# Reading a nanobody interface with a YtzH-like protein

The starting design is a 116-residue nanobody (VHH) whose model does not settle into a reliable position on its target, a YtzH-like family protein. All structures and binding effects described here are predicted, not measured.

Target: MGLNRQHQLQLIKDILTDHQLDCCGTVAEYEQVGRVIQLMLAKEDLDADIRQLLTDIYDYSQKGTSVHSIDAHIEAHQSHLSEWVENIPLS

Starting nanobody: EVQLVESGGGLVQPGRSLTLSCAASGFIDLIDLMGWYRQAPGKQRELVAAIVSDGTEYADSVKGRFTISRDNAKNSIYLQMNSLRPEDTALYYCAALDVRIQRFYWGQGTQVTVSS

Predicted structure:
Amino acid sequence: MGLNRQHQLQLIKDILTDHQLDCCGTVAEYEQVGRVIQLMLAKEDLDADIRQLLTDIYDYSQKGTSVHSIDAHIEAHQSHLSEWVENIPLS
Amino acid sequence: EVQLVESGGGLVQPGRSLTLSCAASGFIDLIDLMGWYRQAPGKQRELVAAIVSDGTEYADSVKGRFTISRDNAKNSIYLQMNSLRPEDTALYYCAALDVRIQRFYWGQGTQVTVSS
Repeated sequence: MGLNRQHQLQLIKDILTDHQLDCCGTVAEYEQVGRVIQLMLAKEDLDADIRQLLTDIYDYSQKGTSVHSIDAHIEAHQSHLSEWVENIPLS
Repeated sequence: EVQLVESGGGLVQPGRSLTLSCAASGFIDLIDLMGWYRQAPGKQRELVAAIVSDGTEYADSVKGRFTISRDNAKNSIYLQMNSLRPEDTALYYCAALDVRIQRFYWGQGTQVTVSS
């Protein structure tokens, strides 16, 4: 069992919730989410559904580091953000 | 495809050092993360050390003793293992992860045995 898994999921959820509610973000937040997801996937201790959820969030975050407008990127993903935040499995 | 070749394993006494090497070839531009994993007999494979885009990470059990590094010119990563303990005995694997397709690429493994 990963000692930090719940804290890592909470960090991801907090950042995505802020994007969803405030429609503001930074490249640094996208990089942080990406780094955390890479490390979670590297530990090989996740169910397939969680791996797919994290992979989808990873793609969103990596694209967010290079888009012309982060605000537009967040707006285009509002329905995805809502679904991802709801499905992050916190105990 | 990505191919990974490990080397540097062996039998050493407790307290000694080893350096493991892993050379990567093939379509290495697809790789998000490279790292070292180990599997001791009867145990699950565990992450030992990883290089991510902006840093390094270590398992708690090896912090301060092991160092991961990268040589971009040789497409290689290394694991310097200092102050080795019998508990470090394991088959050590180099691995690469392509997150987008959820695919690990594994080397064949190199055995490290720490024993007096």

Numbering runs sequentially along each chain, without an antibody numbering scheme. Every substitution is in the nanobody, and each candidate is built from and compared with the reference, the best design so far.

## 1. V99I

V99I in CDR3 greatly increases predicted affinity. The nanobody now takes a defined position, with Ile99 against target Gln38, Leu41, Thr55 and Tyr58. One extra carbon probably fills the space among these helical residues better. This candidate becomes the reference.

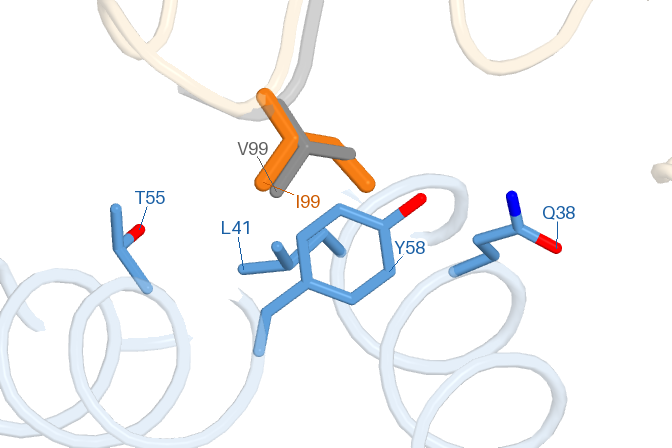
V99I among target Gln38, Leu41, Thr55 and Tyr58, with the old side chain gray, the new one orange and target residues blue. In every panel, a dashed line is a polar contact in that particular model; the text goes by what most predictions agree on, which may be fewer bonds.

## 2. L97R and I99P

With L97R and I99P in CDR3, the candidate ranks far worse. Leu97 lies against target Leu41 in the reference, but this variant cannot be placed reliably. Arginine brings charge to a nonpolar contact, while proline shortens side chain 99 and constrains the backbone. Either could be responsible.

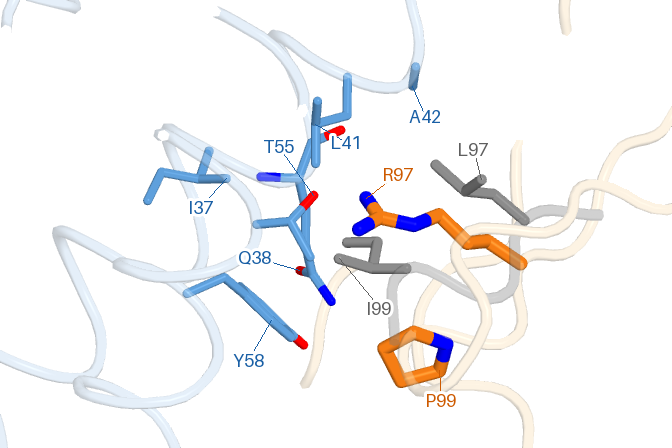
L97R and I99P with target Gln38, Leu41, Ala42, Thr55 and Tyr58.

## 3. D54G and Q102L

Pairing D54G in CDR2 with Q102L in CDR3 leaves predicted affinity about level. Gly54 gives up a marginal contact with target Arg35. Position 102 trades a hydrogen bond to target Gln52 and contact with Thr55 for packing against target Leu41 and Arg51. Gains and losses may cancel, and the reference stays.

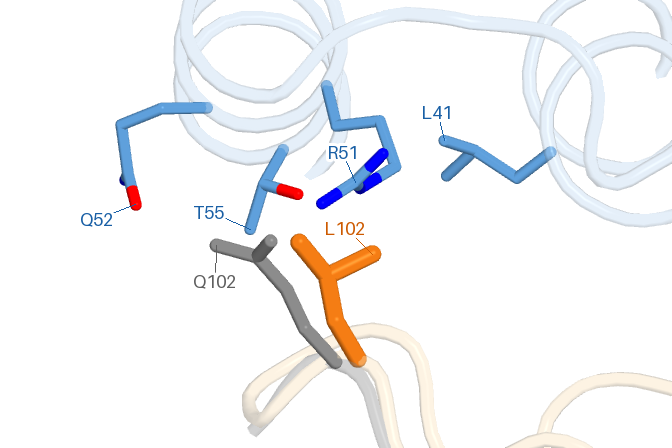
Q102L near target Leu41, Arg51, Gln52 and Thr55.

## 4. L33G

L33G in CDR1 ranks far worse. Leu33 rests on target Gln38 and Ala42, whereas with glycine the binding position becomes uncertain. Removing the side chain probably leaves a gap and may loosen the loop.

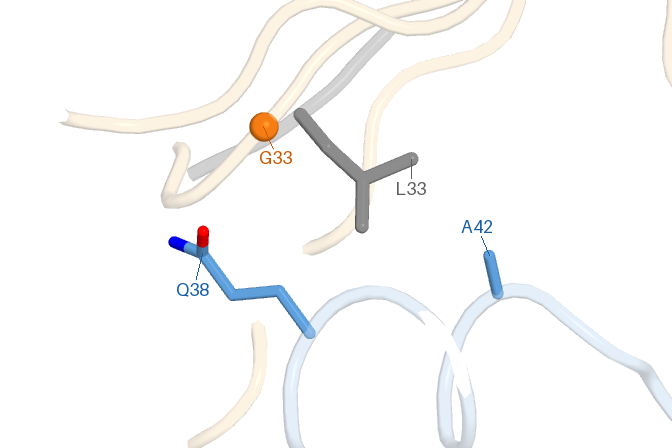
L33G beside target Gln38 and Ala42.

## 5. V52L and D54G

Together, V52L and D54G in CDR2 increase predicted affinity, and both are carried forward. Leu52 keeps valine's contacts with target Gln38 and Leu39 but loses Arg35, which binder position 54 grazes both before and after. These contacts do not explain the gain, and this comparison cannot assign it to either substitution.

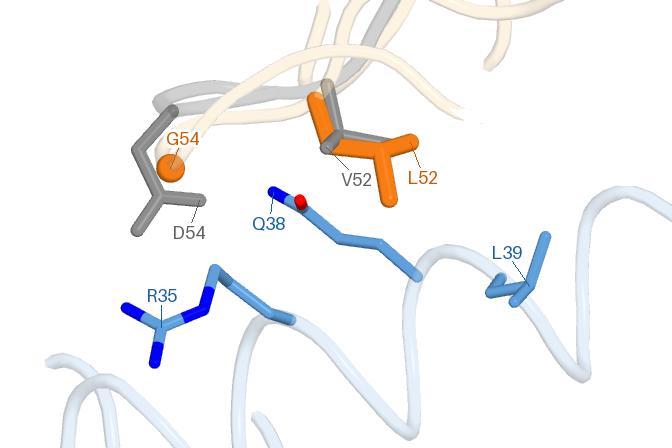
V52L and D54G with target Arg35, Gln38 and Leu39.

## 6. L33V

The CDR1 substitution L33V ranks better and joins the reference. Val33 still meets target Gln38 but no longer reaches Ala42, so a better rank need not mean more contact. Set beside glycine and leucine, valine may supply enough bulk for packing while fitting more easily.

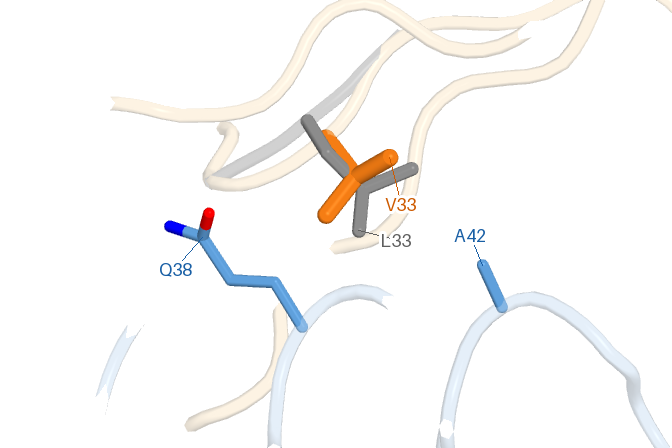
L33V next to target Gln38 and Ala42.

## 7. L52I and Y58F

L52I and Y58F, both in CDR2, make little difference to the ranking and are not kept. Ile52 holds target Gln38 but loses Leu39. The binder's Tyr58 brushes target Met1, while phenylalanine has no consistent partner. Neither lost contact appears essential.

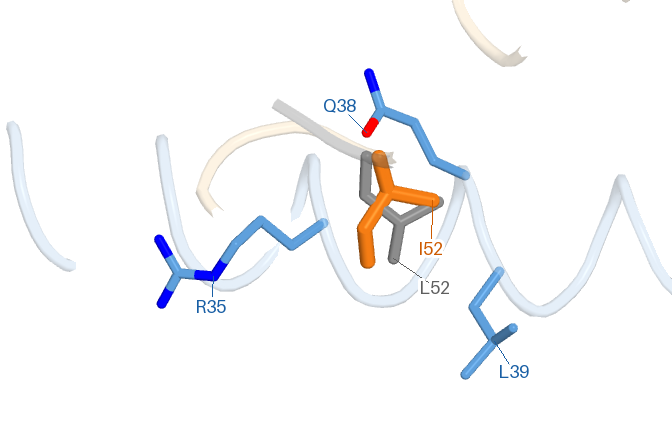
L52I with target Arg35, Gln38 and Leu39.

## 8. I99Y

With I99Y in CDR3, predicted affinity decreases sharply. Isoleucine nestles among target Gln38, Leu41, Thr55 and Tyr58, but tyrosine yields no dependable complex. Its ring is probably too large for a site that valine seems to underfill.

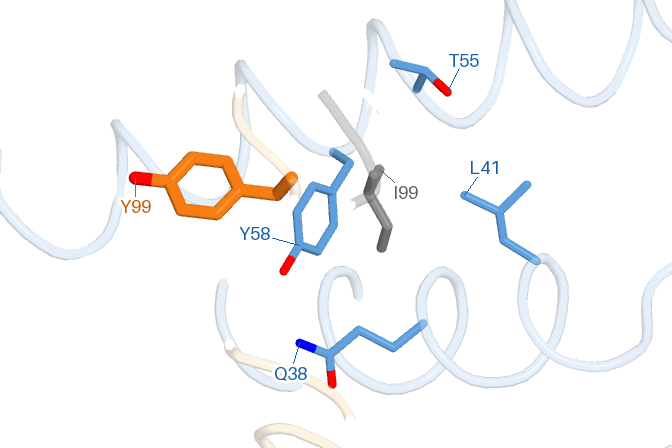
I99Y overlaid on the reference pose, with target Gln38, Leu41, Thr55 and Tyr58.

## 9. L97D

L97D in CDR3 ranks far worse. Leucine's packing against target Leu41 gives way to an uncertain placement of the whole nanobody. A likely reason is that aspartate is costly to strip of water and offers little to a hydrophobic partner.

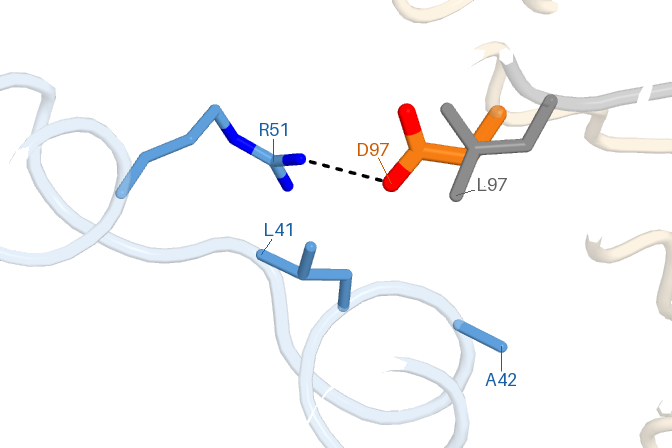
L97D near target Leu41, Ala42 and Arg51.

## 10. G54A

After G54A in CDR2, predicted affinity is essentially unchanged. The Ala54 backbone hydrogen-bonds to target Arg35, which glycine only skims. The new bond brings no clear benefit, perhaps because it replaces bonds to water. Gly54 stays.

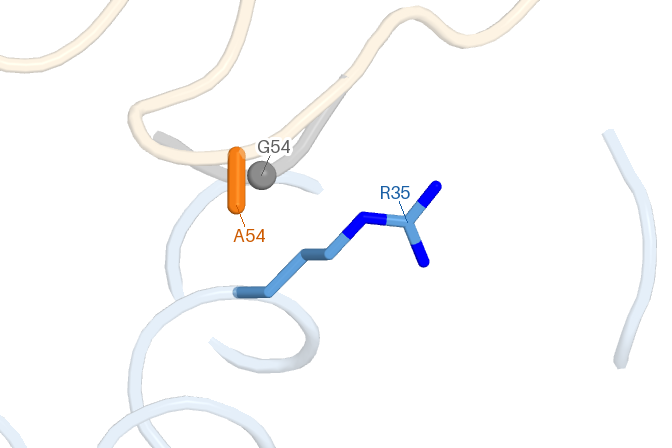
G54A beside target Arg35.

## 11. L97M

L97M in CDR3 decreases predicted affinity. Met97 retains the contact with target Leu41 and adds Ala42, so lost partners are not the explanation. Methionine is nonpolar, but its flexible chain may cost more to hold in place than branched leucine.

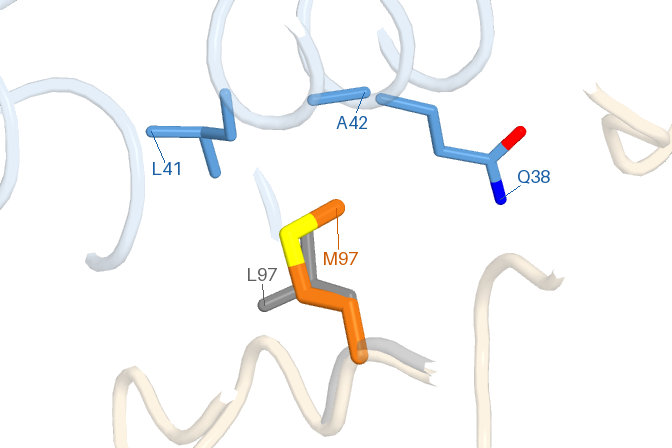
L97M with target Gln38, Leu41 and Ala42.

## 12. L52S

The candidate carrying L52S in CDR2 ranks far worse. Serine replaces packing against target Gln38 and Leu39 with a hydrogen bond to Gln38, and binder Ser53 loses its backbone bond to that same residue. The new polar contact apparently cannot repay these losses.

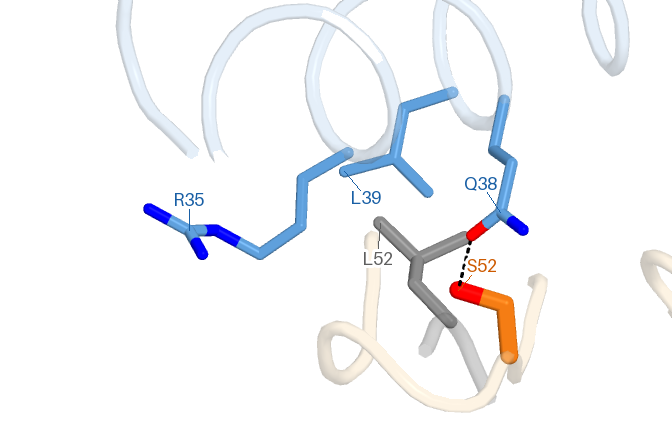
L52S near target Arg35, Gln38 and Leu39.

## 13. L52V and E57D

Combining L52V and E57D in CDR2 gives a near tie, so the reference stands. Val52 preserves contact with target Gln38 and Leu39. Asp57 lies against target Leu39, as glutamate does, and adds a hydrogen bond to the backbone of target Met1. Both substitutions conserve side-chain chemistry, which may be why they are tolerated.

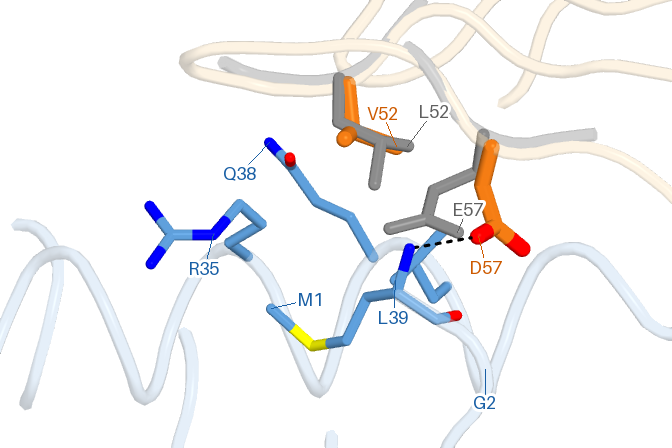
L52V and E57D with target Met1, Gly2, Arg35, Gln38 and Leu39.

## 14. L97F

L97F in CDR3 causes a large decrease in predicted affinity. Phe97 still meets target Leu41, but its neighbors change: binder Gln102 gains a hydrogen bond to target Arg51, and binder Ile99 loses target Thr55. The bulky ring may shift the loop and unseat Ile99.

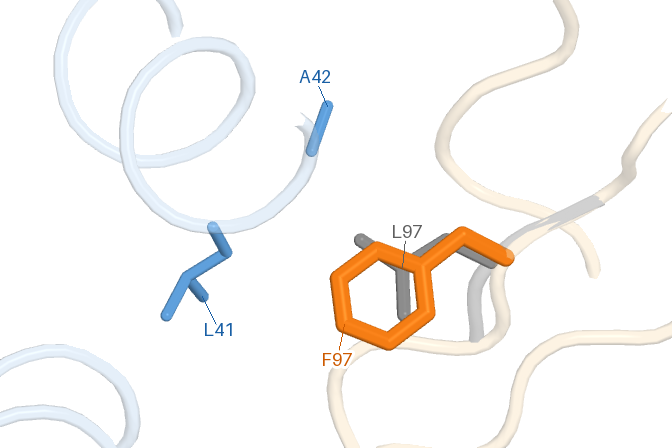
L97F beside target Leu41 and Ala42.

## 15. E57H

E57H in CDR2 ranks far worse. Glu57 lies along target Leu39, whereas the histidine variant has no well-defined placement. Since aspartate is tolerated in candidate 13, the loss of negative charge or the shape of the ring may be at fault.

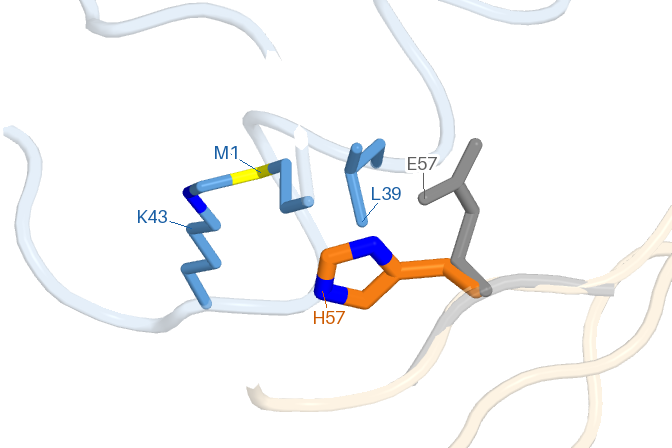
E57H overlaid on the reference pose, with target Met1, Leu39 and Lys43.

## 16. D32G and E57M

When D32G in CDR1 accompanies E57M in CDR2, predicted affinity decreases steeply. Gly32 forfeits aspartate's hydrogen bond and packing with target Tyr58. Met57 keeps target Leu39 but lacks the charge, and binder Ile99 loses target Thr55. The two substitutions' effects cannot be separated.

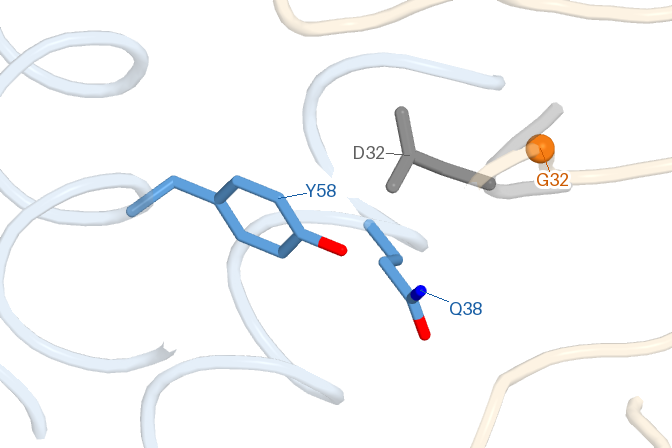
D32G near target Gln38 and Tyr58.

## 17. L52V

On its own, L52V in CDR2 ranks about the same, and Leu52 stays. Valine keeps target Gln38 and lets go of Leu39. This suggests that the gain in candidate 5 owes more to D54G, although position 33 has changed since then.

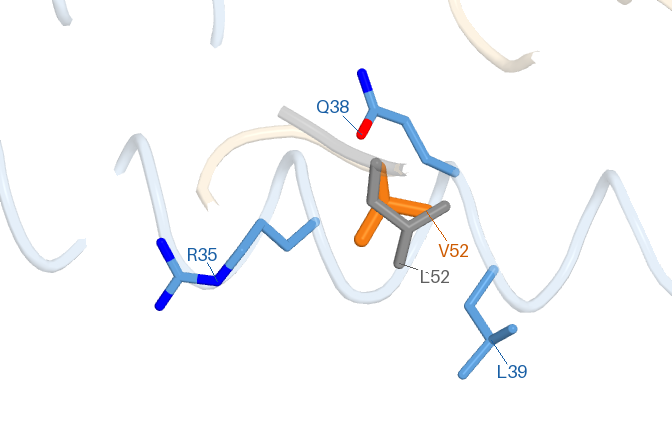
L52V with target Arg35, Gln38 and Leu39.

## 18. L52V and R100S

L52V in CDR2 plus R100S in CDR3 leaves predicted affinity much as it is, and neither is kept. Val52 again touches only target Gln38, while binder Glu57 picks up target Met1. Position 100 just grazes target Thr55 as either residue, suggesting that arginine contributes little there.

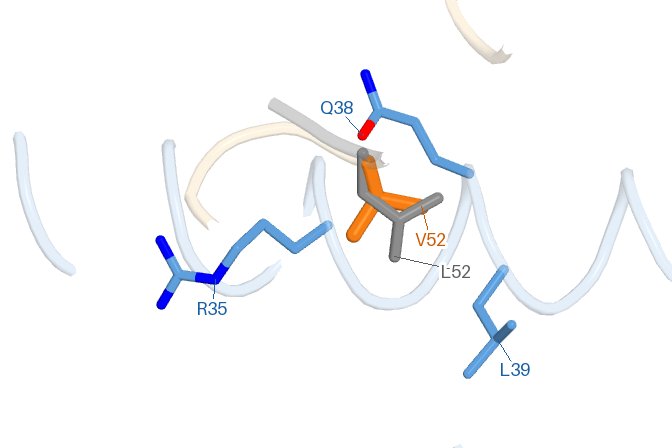
L52V alongside target Arg35, Gln38 and Leu39.

## 19. Q102T and F104A

The CDR3 pair Q102T and F104A ranks far worse. Thr102 loses the hydrogen bond to target Gln52 and scarcely reaches Thr55, while Ala104 gives up the ring's packing against target Ala42 and Glu44. Elsewhere, binder Leu97 moves from target Leu41 to Ala42, binder Ile99 loses target Thr55, and binder Tyr37 gains target Glu44. The interface seems to rearrange, and either substitution could drive this.

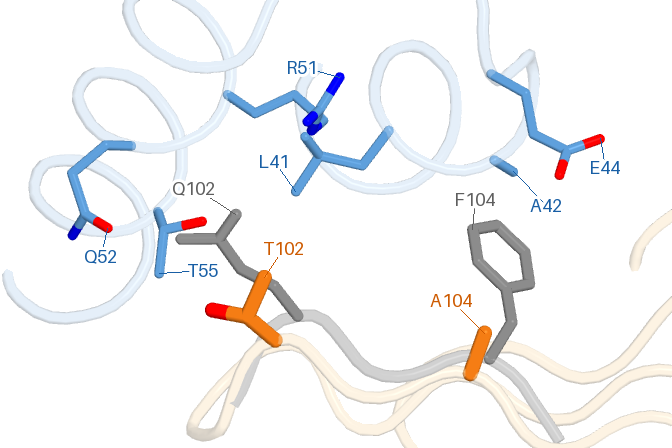
Q102T and F104A with target Leu41, Ala42, Glu44, Arg51, Gln52 and Thr55.

## What this target wants

The best design is candidate 6, which carries L33V, V52L, D54G and V99I. It ranks far better than the start, and its interface is predicted with confidence.

Final nanobody: EVQLVESGGGLVQPGRSLTLSCAASGFIDLIDVMGWYRQAPGKQRELVAAILSGGTEYADSVKGRFTISRDNAKNSIYLQMNSLRPEDTALYYCAALDIRIQRFYWGQGTQVTVSS

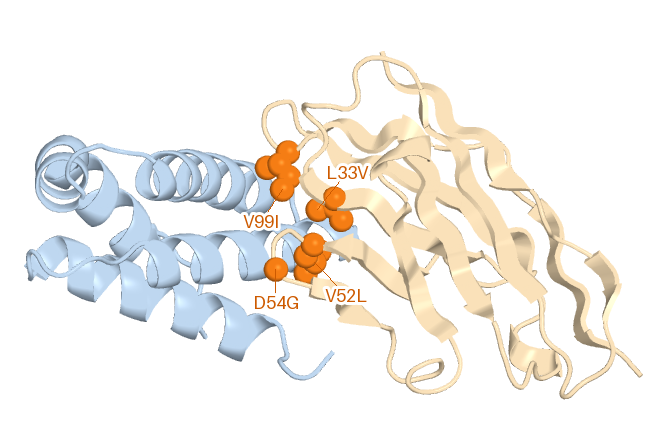
The final complex, with the target pale blue, the nanobody pale orange and side chains that differ from the start as orange spheres.

The predictions favor closely fitted, branched nonpolar side chains over the helical surface around target Gln38, Leu39 and Leu41. In the binder, position 99 prefers isoleucine to valine or tyrosine, position 97 prefers leucine to every alternative tried, and position 33 does best with valine. Position 52 is more permissive, accepting leucine, valine or, in a paired change, isoleucine.

Polar contacts surround this core. Binder Asp32, Ser53 and Gln102 hydrogen-bond to target Tyr58, Gln38 and Gln52, respectively. An acidic residue appears best at binder position 57, and glycine or alanine suits 54. Around target Ala42 and Glu44, binder Phe104 packs alongside framework Tyr37 and Trp106, while framework Arg45 forms a salt bridge with target Glu44. Evidence for binder positions 32, 102 and 104 comes only from paired substitutions, and Ser53 and the framework contacts are untested.

In the binder, the predictions argue against aromatic rings at 97 or 99, charge at 97, glycine at 33, serine at 52 and histidine at 57. They favor keeping the size and shape of the nonpolar core over adding a contact or hydrogen bond for its own sake.